# Nanobody changes against a virulence factor from Alphaproteobacteria

Target, a virulence factor from Alphaproteobacteria: MFAIALDLDWHQTALLHLKSLREAYRDVERTVGRYGFHRVQQSVYVTEEGDLTNLFAAMSALKAMPWFPECVTDIRGFRVEDWSDFTPLMKSNR

Starting nanobody, numbered sequentially along the chain: QVQLQESGGGLVQAGGSLRLSCAASGTLTENQLDGWYRQAPGKQREWVAGIDASGSIKYADFVKGRFTISRDNAKNTVFLQMNSLKPEDTAVYYCNRPSIELFWKDNPWGKGTQVTVSS

A model of the two together, with the target as the first chain:
Amino acid sequence: MFAIALDLDWHQTALLHLKSLREAYRDVERTVGRYGFHRVQQSVYVTEEGDLTNLFAAMSALKAMPWFPECVTDIRGFRVEDWSDFTPLMKSNR
Amino acid sequence: QVQLQESGGGLVQAGGSLRLSCAASGTLTENQLDGWYRQAPGKQREWVAGIDASGSIKYADFVKGRFTISRDNAKNTVFLQMNSLKPEDTAVYYCNRPSIELFWKDNPWGKGTQVTVSS
Repeated sequence: MFAIALDLDWHQTALLHLKSLREAYRDVERTVGRYGFHRVQQSVYVTEEGDLTNLFAAMSALKAMPWFPECVTDIRGFRVEDWSDFTPLMKSNR
Repeated sequence: QVQLQESGGGLVQAGGSLRLSCAASGTLTENQLDGWYRQAPGKQREWVAGIDASGSIKYADFVKGRFTISRDNAKNTVFLQMNSLKPEDTAVYYCNRPSIELFWKDNPWGKGTQVTVSS
């Protein structure tokens, strides 16, 4: 499995994208979604069935977006053995 | 450093076919993939297709159904079979072998191979 984690500069995104930060993250989600990545958090995307080719295809697609190279502050790609959603545990009373 | 050399370009009429080759000097590792890219005059280089060591394949959206990437591991050669060519496919085509560790930084682009599709 592979994951993508990124941060957008909210100030630059507001100036250059002509859309809200929420809409910018939606465009990112749609773009990487074509290569098997789904959003697990606002700025984190995972592909369970994807390989290294999926990661590089998604990165190439993001680089091709006119606004993304100027608005991204950091982007990381990494291999993931497993992941879990601990939100239910944290919100439980015990 | 792996050395990569593109070949197989040429002039073809719309609807025609070409097969591109990329000869590599070394074996593909699990942290690398072989990719095809293209650059038309005045445009940025764009990704076309990729294949990794496990044989997993992906294509850019504009390619769907027309191009096929493949690899001959015995010859360390990657191919791009290009069918139903259109004038908008006119570009210099490049291969490259990016990795998780190095990206493109230590894999310079070659001269590429010119593909020209006439109407």

Every structure and outcome here is a computed prediction, not an experimental measurement.

## E30L and L33F

In the nanobody's CDR1 loop, Glu30 grazes target Leu52 and Arg79, while Leu33 packs against target Leu52 and Phe56. What happens when both become larger or greasier?

Prediction: This candidate binds more weakly, and no reliable pose emerges. Phenylalanine may crowd the interface, but either change could be responsible.

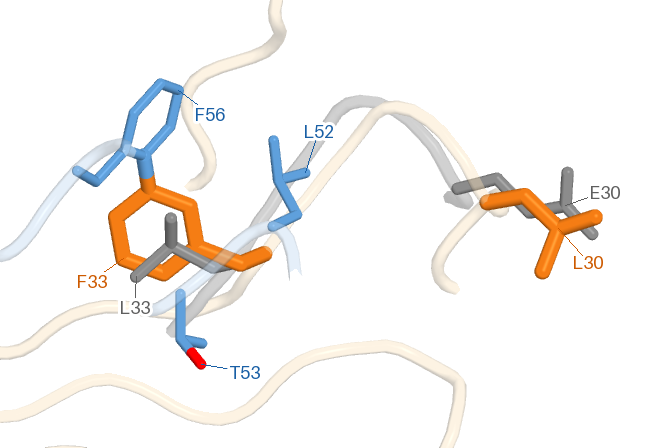
L33F and E30L near target Leu52, Thr53 and Phe56, with old side chains gray, new ones orange and target residues blue. The close-ups each come from a single predicted structure, whose polar contacts are dashed; the description keeps to bonds found in a majority of the models.

## K58N

Lys58 in the binder's CDR2 rests on target Thr53 and hydrogen-bonds to target Asn54. How does a shorter, neutral side chain fare?

Prediction: Binding is tighter, and K58N enters the parent sequence. Asn58 gives up the hydrogen bond but packs on target Thr53 and Ala57, while binder Asp52 gains a hydrogen bond to the backbone of target Leu52. A compact residue may let CDR2 settle better against the helix.

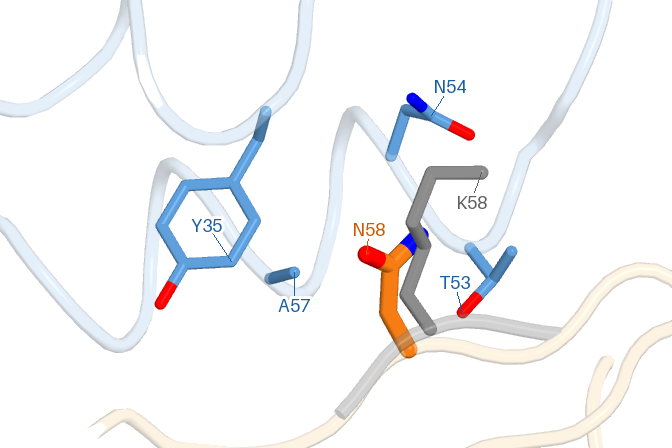
K58N with target Tyr35, Thr53, Asn54 and Ala57.

## G50T

Binder Gly50, in CDR2, only brushes target Thr53. What does adding a side chain do?

Prediction: The change is very harmful, leaving the binder's placement uncertain. There may be no room for a branched side chain here.

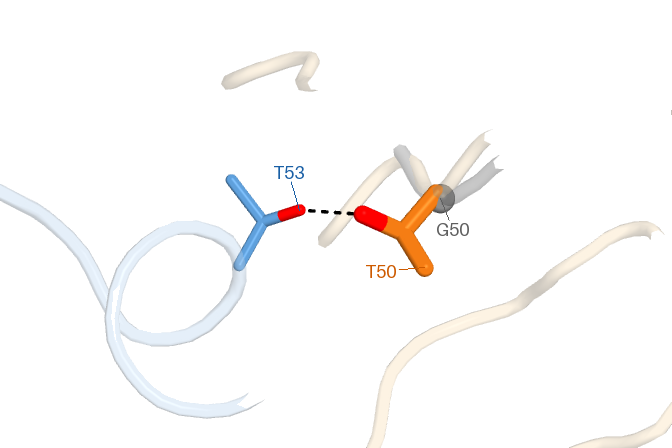
G50T beside target Thr53.

## S56G and S99G

Binder Ser56 in CDR2 touches and hydrogen-bonds to target Asp51, and Ser99 in CDR3 skims target Phe56. What if both become glycine?

Prediction: Binding is greatly diminished, with no dependable pose. Losing a hydroxyl that suits the aspartate could matter, as could looser loops, but the effects cannot be separated.

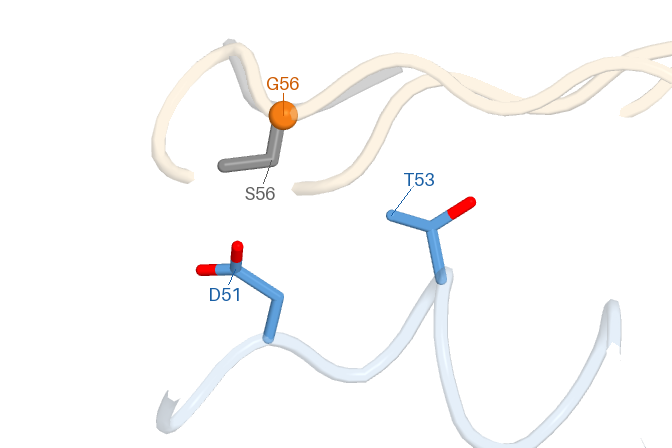
S56G, laid onto the parent's pose, with target Asp51 and Thr53.

## L33F

Binder Leu33 now packs on target Leu52, Thr53 and Phe56. How does phenylalanine do on its own?

Prediction: The candidate is far less likely to bind and finds no convincing pose. Hydrophobicity alone is not enough here, probably because the ring is too bulky.

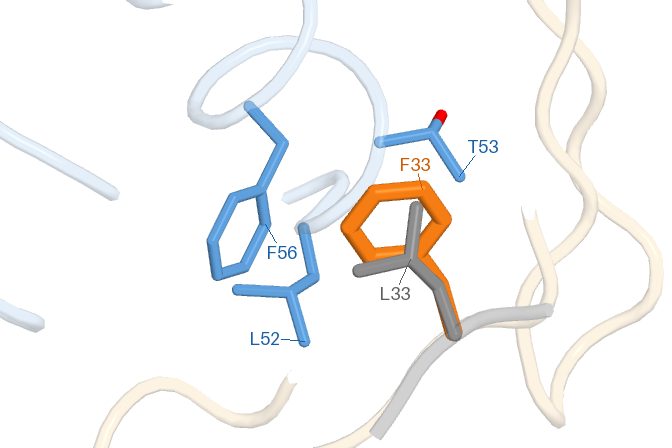
L33F against target Leu52, Thr53 and Phe56.

## G50K and Y59F

In the binder's CDR2, Gly50 lies at the edge of target Thr53, and Tyr59 lightly touches target Tyr35. What follows from adding a lysine and removing a hydroxyl?

Prediction: Much weaker binding follows, without a settled pose. Crowding at position 50 would fit the G50T result, though Y59F may contribute.

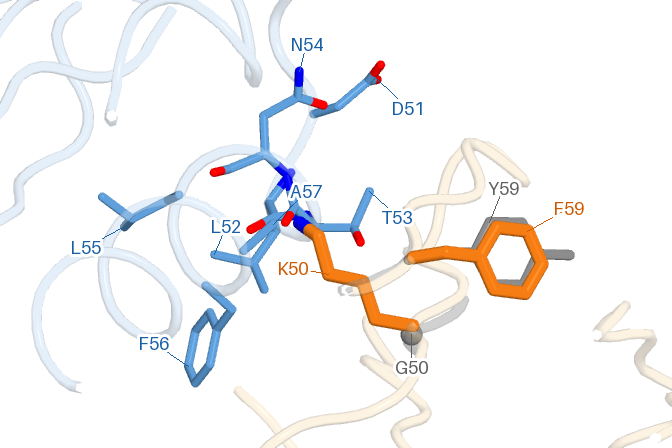
G50K and Y59F, laid onto the parent's pose, with target residues Asp51 through Ala57.

## S99A

Binder Ser99 has only marginal contact with target Phe56. Does its hydroxyl matter?

Prediction: Removing it is harmful, and the pose becomes unreliable. So faint a contact does not explain this; the serine may help shape CDR3.

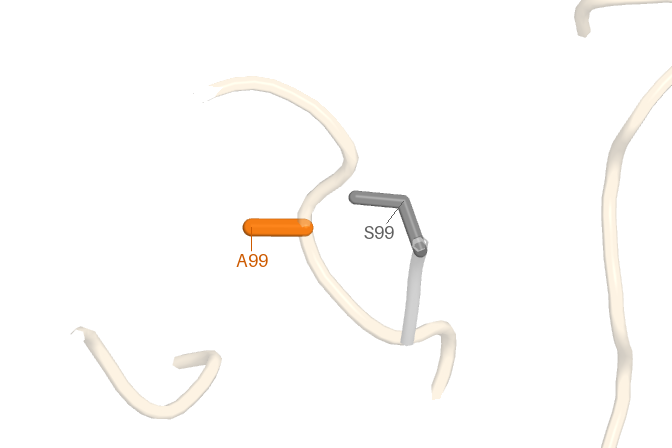
S99A, laid onto the parent's pose, with no target residue close enough to be drawn.

## I51V and S99G

Binder Ile51 in CDR2 grazes target Thr53, as binder Ser99 does target Phe56. What is the effect of trimming both?

Prediction: This candidate binds far more weakly and has no clear placement. Replacing Ser99 is a suspect, given S99A, but I51V is never tested alone.

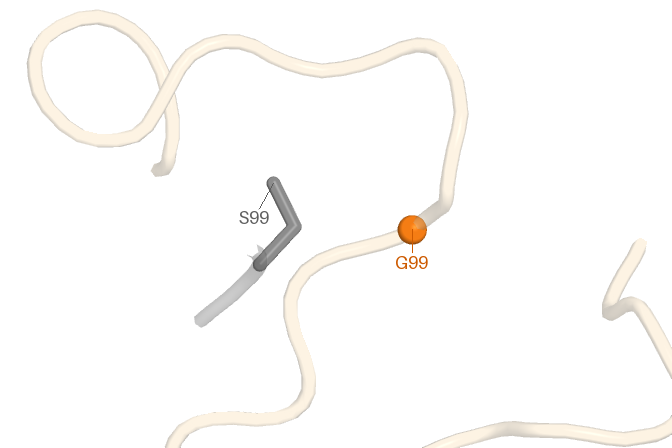
S99G, laid onto the parent's pose, with no target residue near enough to show.

## S54T and I100N

Binder Ser54 in CDR2 brushes target Asp51, while Ile100 in CDR3 packs against target Phe2, Leu52 and Leu55. How do threonine and asparagine compare?

Prediction: Together they sharply diminish binding, and no trustworthy pose remains. A polar amide probably suits that hydrophobic patch poorly, although S54T could share the blame.

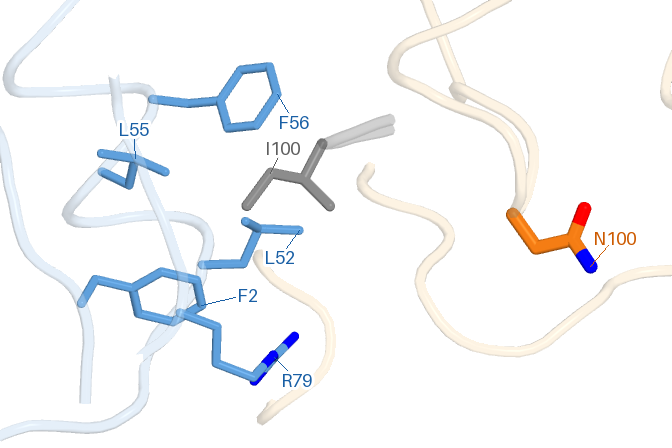
I100N, laid onto the parent's pose, with target Phe2, Leu52, Leu55, Phe56 and Arg79.

## P98A

Pro98 in the binder's CDR3 sits against target Phe56. What happens without the proline ring?

Prediction: The change is harmless but brings no gain, so the parent sequence keeps proline. Ala98 still packs on target Phe56, suggesting that either small nonpolar residue serves.

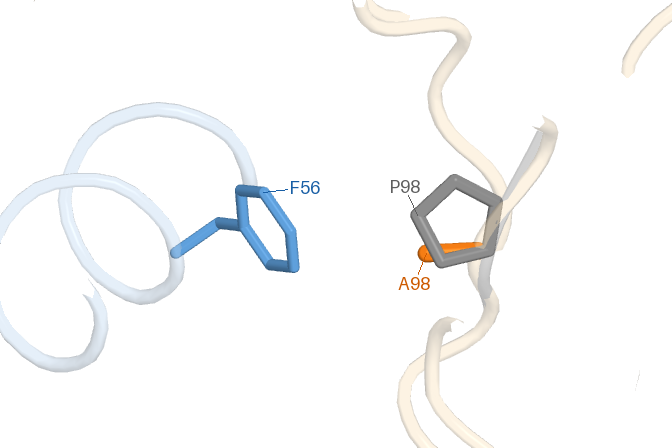
P98A beside target Phe56.

## L33G

Binder Leu33 lies across target Leu52, Thr53 and Phe56. What if its side chain is removed?

Prediction: Binding becomes much less likely, with no reliable pose. Glycine presumably leaves the hydrophobic surface uncovered and may also loosen CDR1.

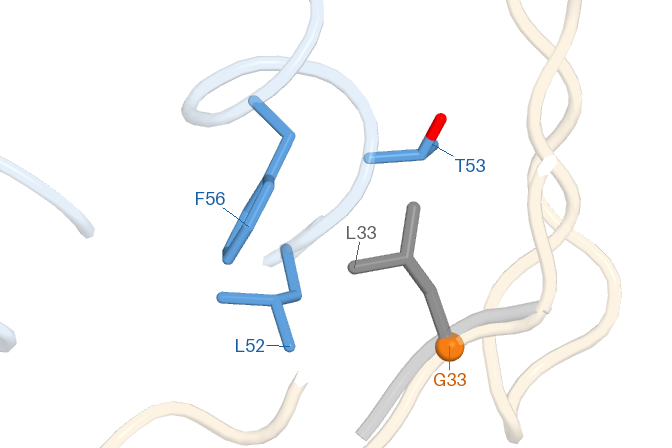
L33G, laid onto the parent's pose, with target Leu52, Thr53 and Phe56.

## D52S

Binder Asp52 in CDR2 hydrogen-bonds to the backbone of target Leu52 and sits near the like-charged target Asp51. How does serine compare?

Prediction: Serine boosts binding and joins the parent sequence. Ser52 hydrogen-bonds to target Asp51 and packs on target Thr53. Binder Ser54 also gains a hydrogen bond to that aspartate, though binder Ser56 no longer packs on it, and binder Trp47 and Asn58 reach target Tyr35. The likely benefit is that a repelling charge becomes a hydrogen-bond donor.

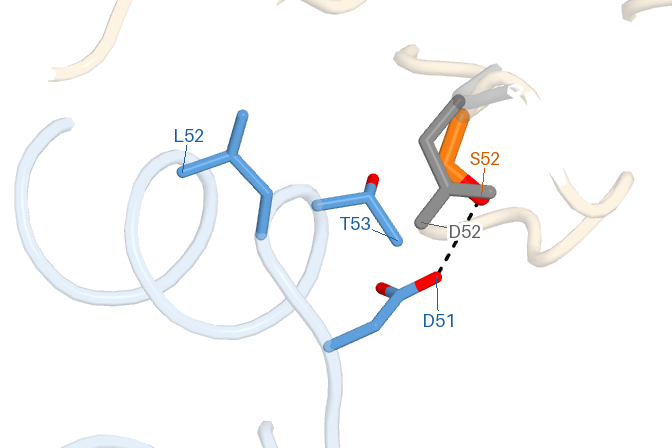
D52S with target Asp51, Leu52 and Thr53.

## Q32I

Gln32 in the binder's CDR1 makes glancing contact with target Leu52. What does a hydrophobic replacement do?

Prediction: It is very harmful, and the pose is left uncertain. The contacts offer no explanation, though glutamine may support the loop's shape.

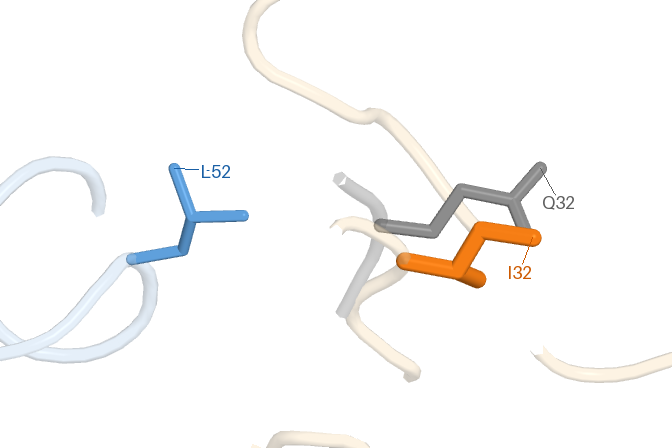
Q32I near target Leu52.

## L33H

In the current parent sequence, Leu33 packs on target Leu52 and Phe56. How does histidine fare there?

Prediction: The candidate binds much more weakly, lacking any dependable pose. A rigid, polar ring seems a poor match for a site that accommodates leucine.

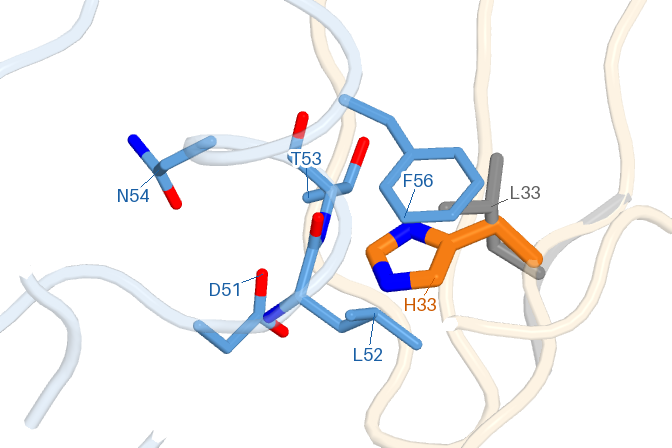
L33H, laid onto the parent's pose, with target Asp51, Leu52, Thr53, Asn54 and Phe56.

## L33V and I57T

Binder Leu33 contacts target Leu52 and Phe56, while Ile57 in CDR2 just reaches target Thr53. What comes of making both smaller?

Prediction: The pair is helpful, and both changes pass into the parent sequence. Val33 packs on target Leu52, Thr53 and Phe56, whereas Thr57 has no lasting target contact. Valine may fit more neatly while staying hydrophobic, but neither change can be credited alone.

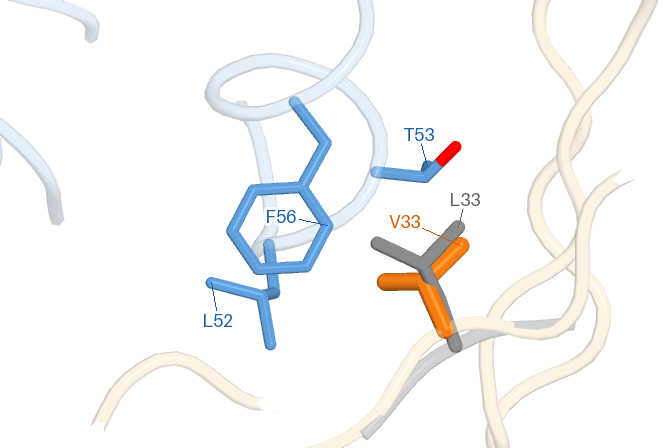
L33V against target Leu52, Thr53 and Phe56.

## Q32L and S99F

Binder Gln32 and Ser99 only skim target Leu52 and Phe56, respectively. What happens when both turn hydrophobic?

Prediction: Binding is greatly diminished. Leu32 still only grazes the target, but Phe99 packs on target Leu52, Leu55 and Phe56, and binder Trp47 and Leu102 gain contacts. Meanwhile, binder Asn31 and Ser54 lose their hydrogen bonds to target Arg79 and Asp51, and binder Ile100 leaves target Leu52. The added packing apparently comes at the expense of more useful interactions, and either change could be the cause.

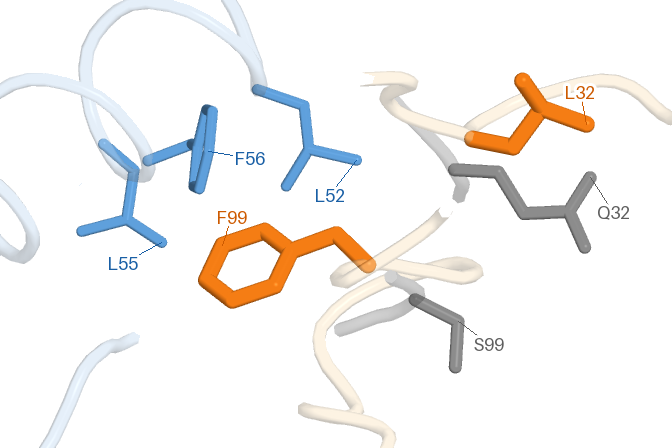
S99F and Q32L with target Leu52, Leu55 and Phe56.

## N58H

Binder Asn58 now packs on target Tyr35 and Ala57. What does a larger polar residue do?

Prediction: The candidate is far less likely to bind. His58 keeps those contacts, adds target Thr53 and Asn54, and hydrogen-bonds to the latter. Binder Ser52 trades its packing on target Thr53 for a backbone hydrogen bond. Histidine and lysine both reach target Asn54 yet trail asparagine, suggesting that compact fit matters more than that bond.

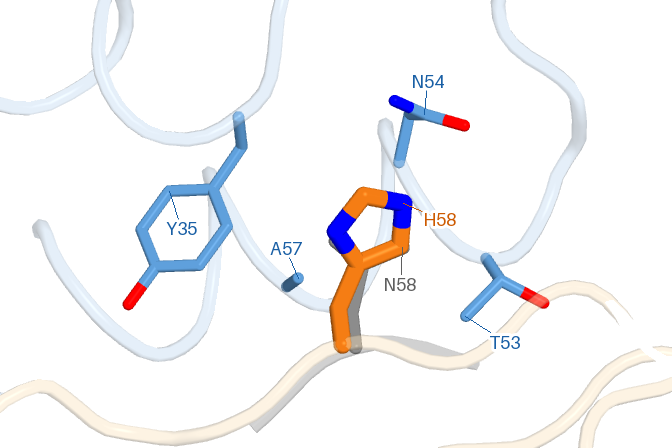
N58H with target Tyr35, Thr53, Asn54 and Ala57.

## What this target wants from a binder

The best design carries K58N, D52S, L33V and I57T. It is predicted to bind much more tightly than the starting nanobody, with moderate confidence in the modelled interface.

Final sequence: QVQLQESGGGLVQAGGSLRLSCAASGTLTENQVDGWYRQAPGKQREWVAGISASGSTNYADFVKGRFTISRDNAKNTVFLQMNSLKPEDTAVYYCNRPSIELFWKDNPWGKGTQVTVSS

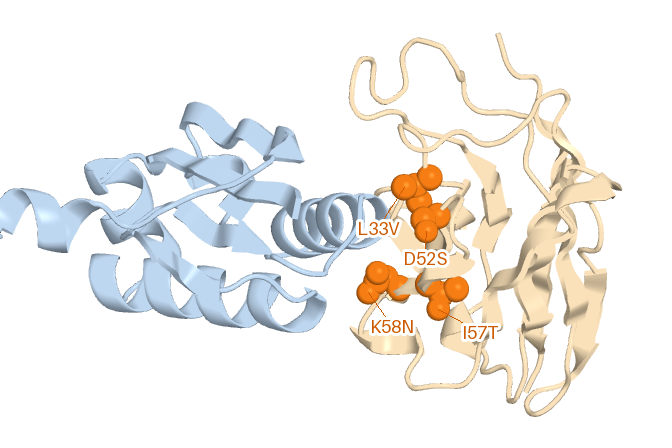
The final complex, with the target pale blue, the binder pale orange and side chains that differ from the start as orange spheres.

The predictions favor modest nonpolar side chains over target Leu52 and Phe56: valine or leucine at binder position 33, proline or alanine at 98, and probably isoleucine at 100. Around target Asp51 they favor small, neutral hydrogen-bond donors, supplied by binder Ser52, Ser54 and Ser56. Compact binder Asn58 and framework Trp47 cover target Tyr35 and Ala57, with the tryptophan also reaching target Ser60. Hydrogen bonds from binder Asn31 to target Arg79 and from the backbone of binder Tyr59 to target Tyr35 complete the interface.

The predictions disfavor a negative charge facing target Asp51, rings or glycine at binder position 33, and lysine or histidine at 58. They also favor keeping binder Gly50, Gln32 and Ser99, even though these hardly touch the target. More contacts do not by themselves mean tighter predicted binding.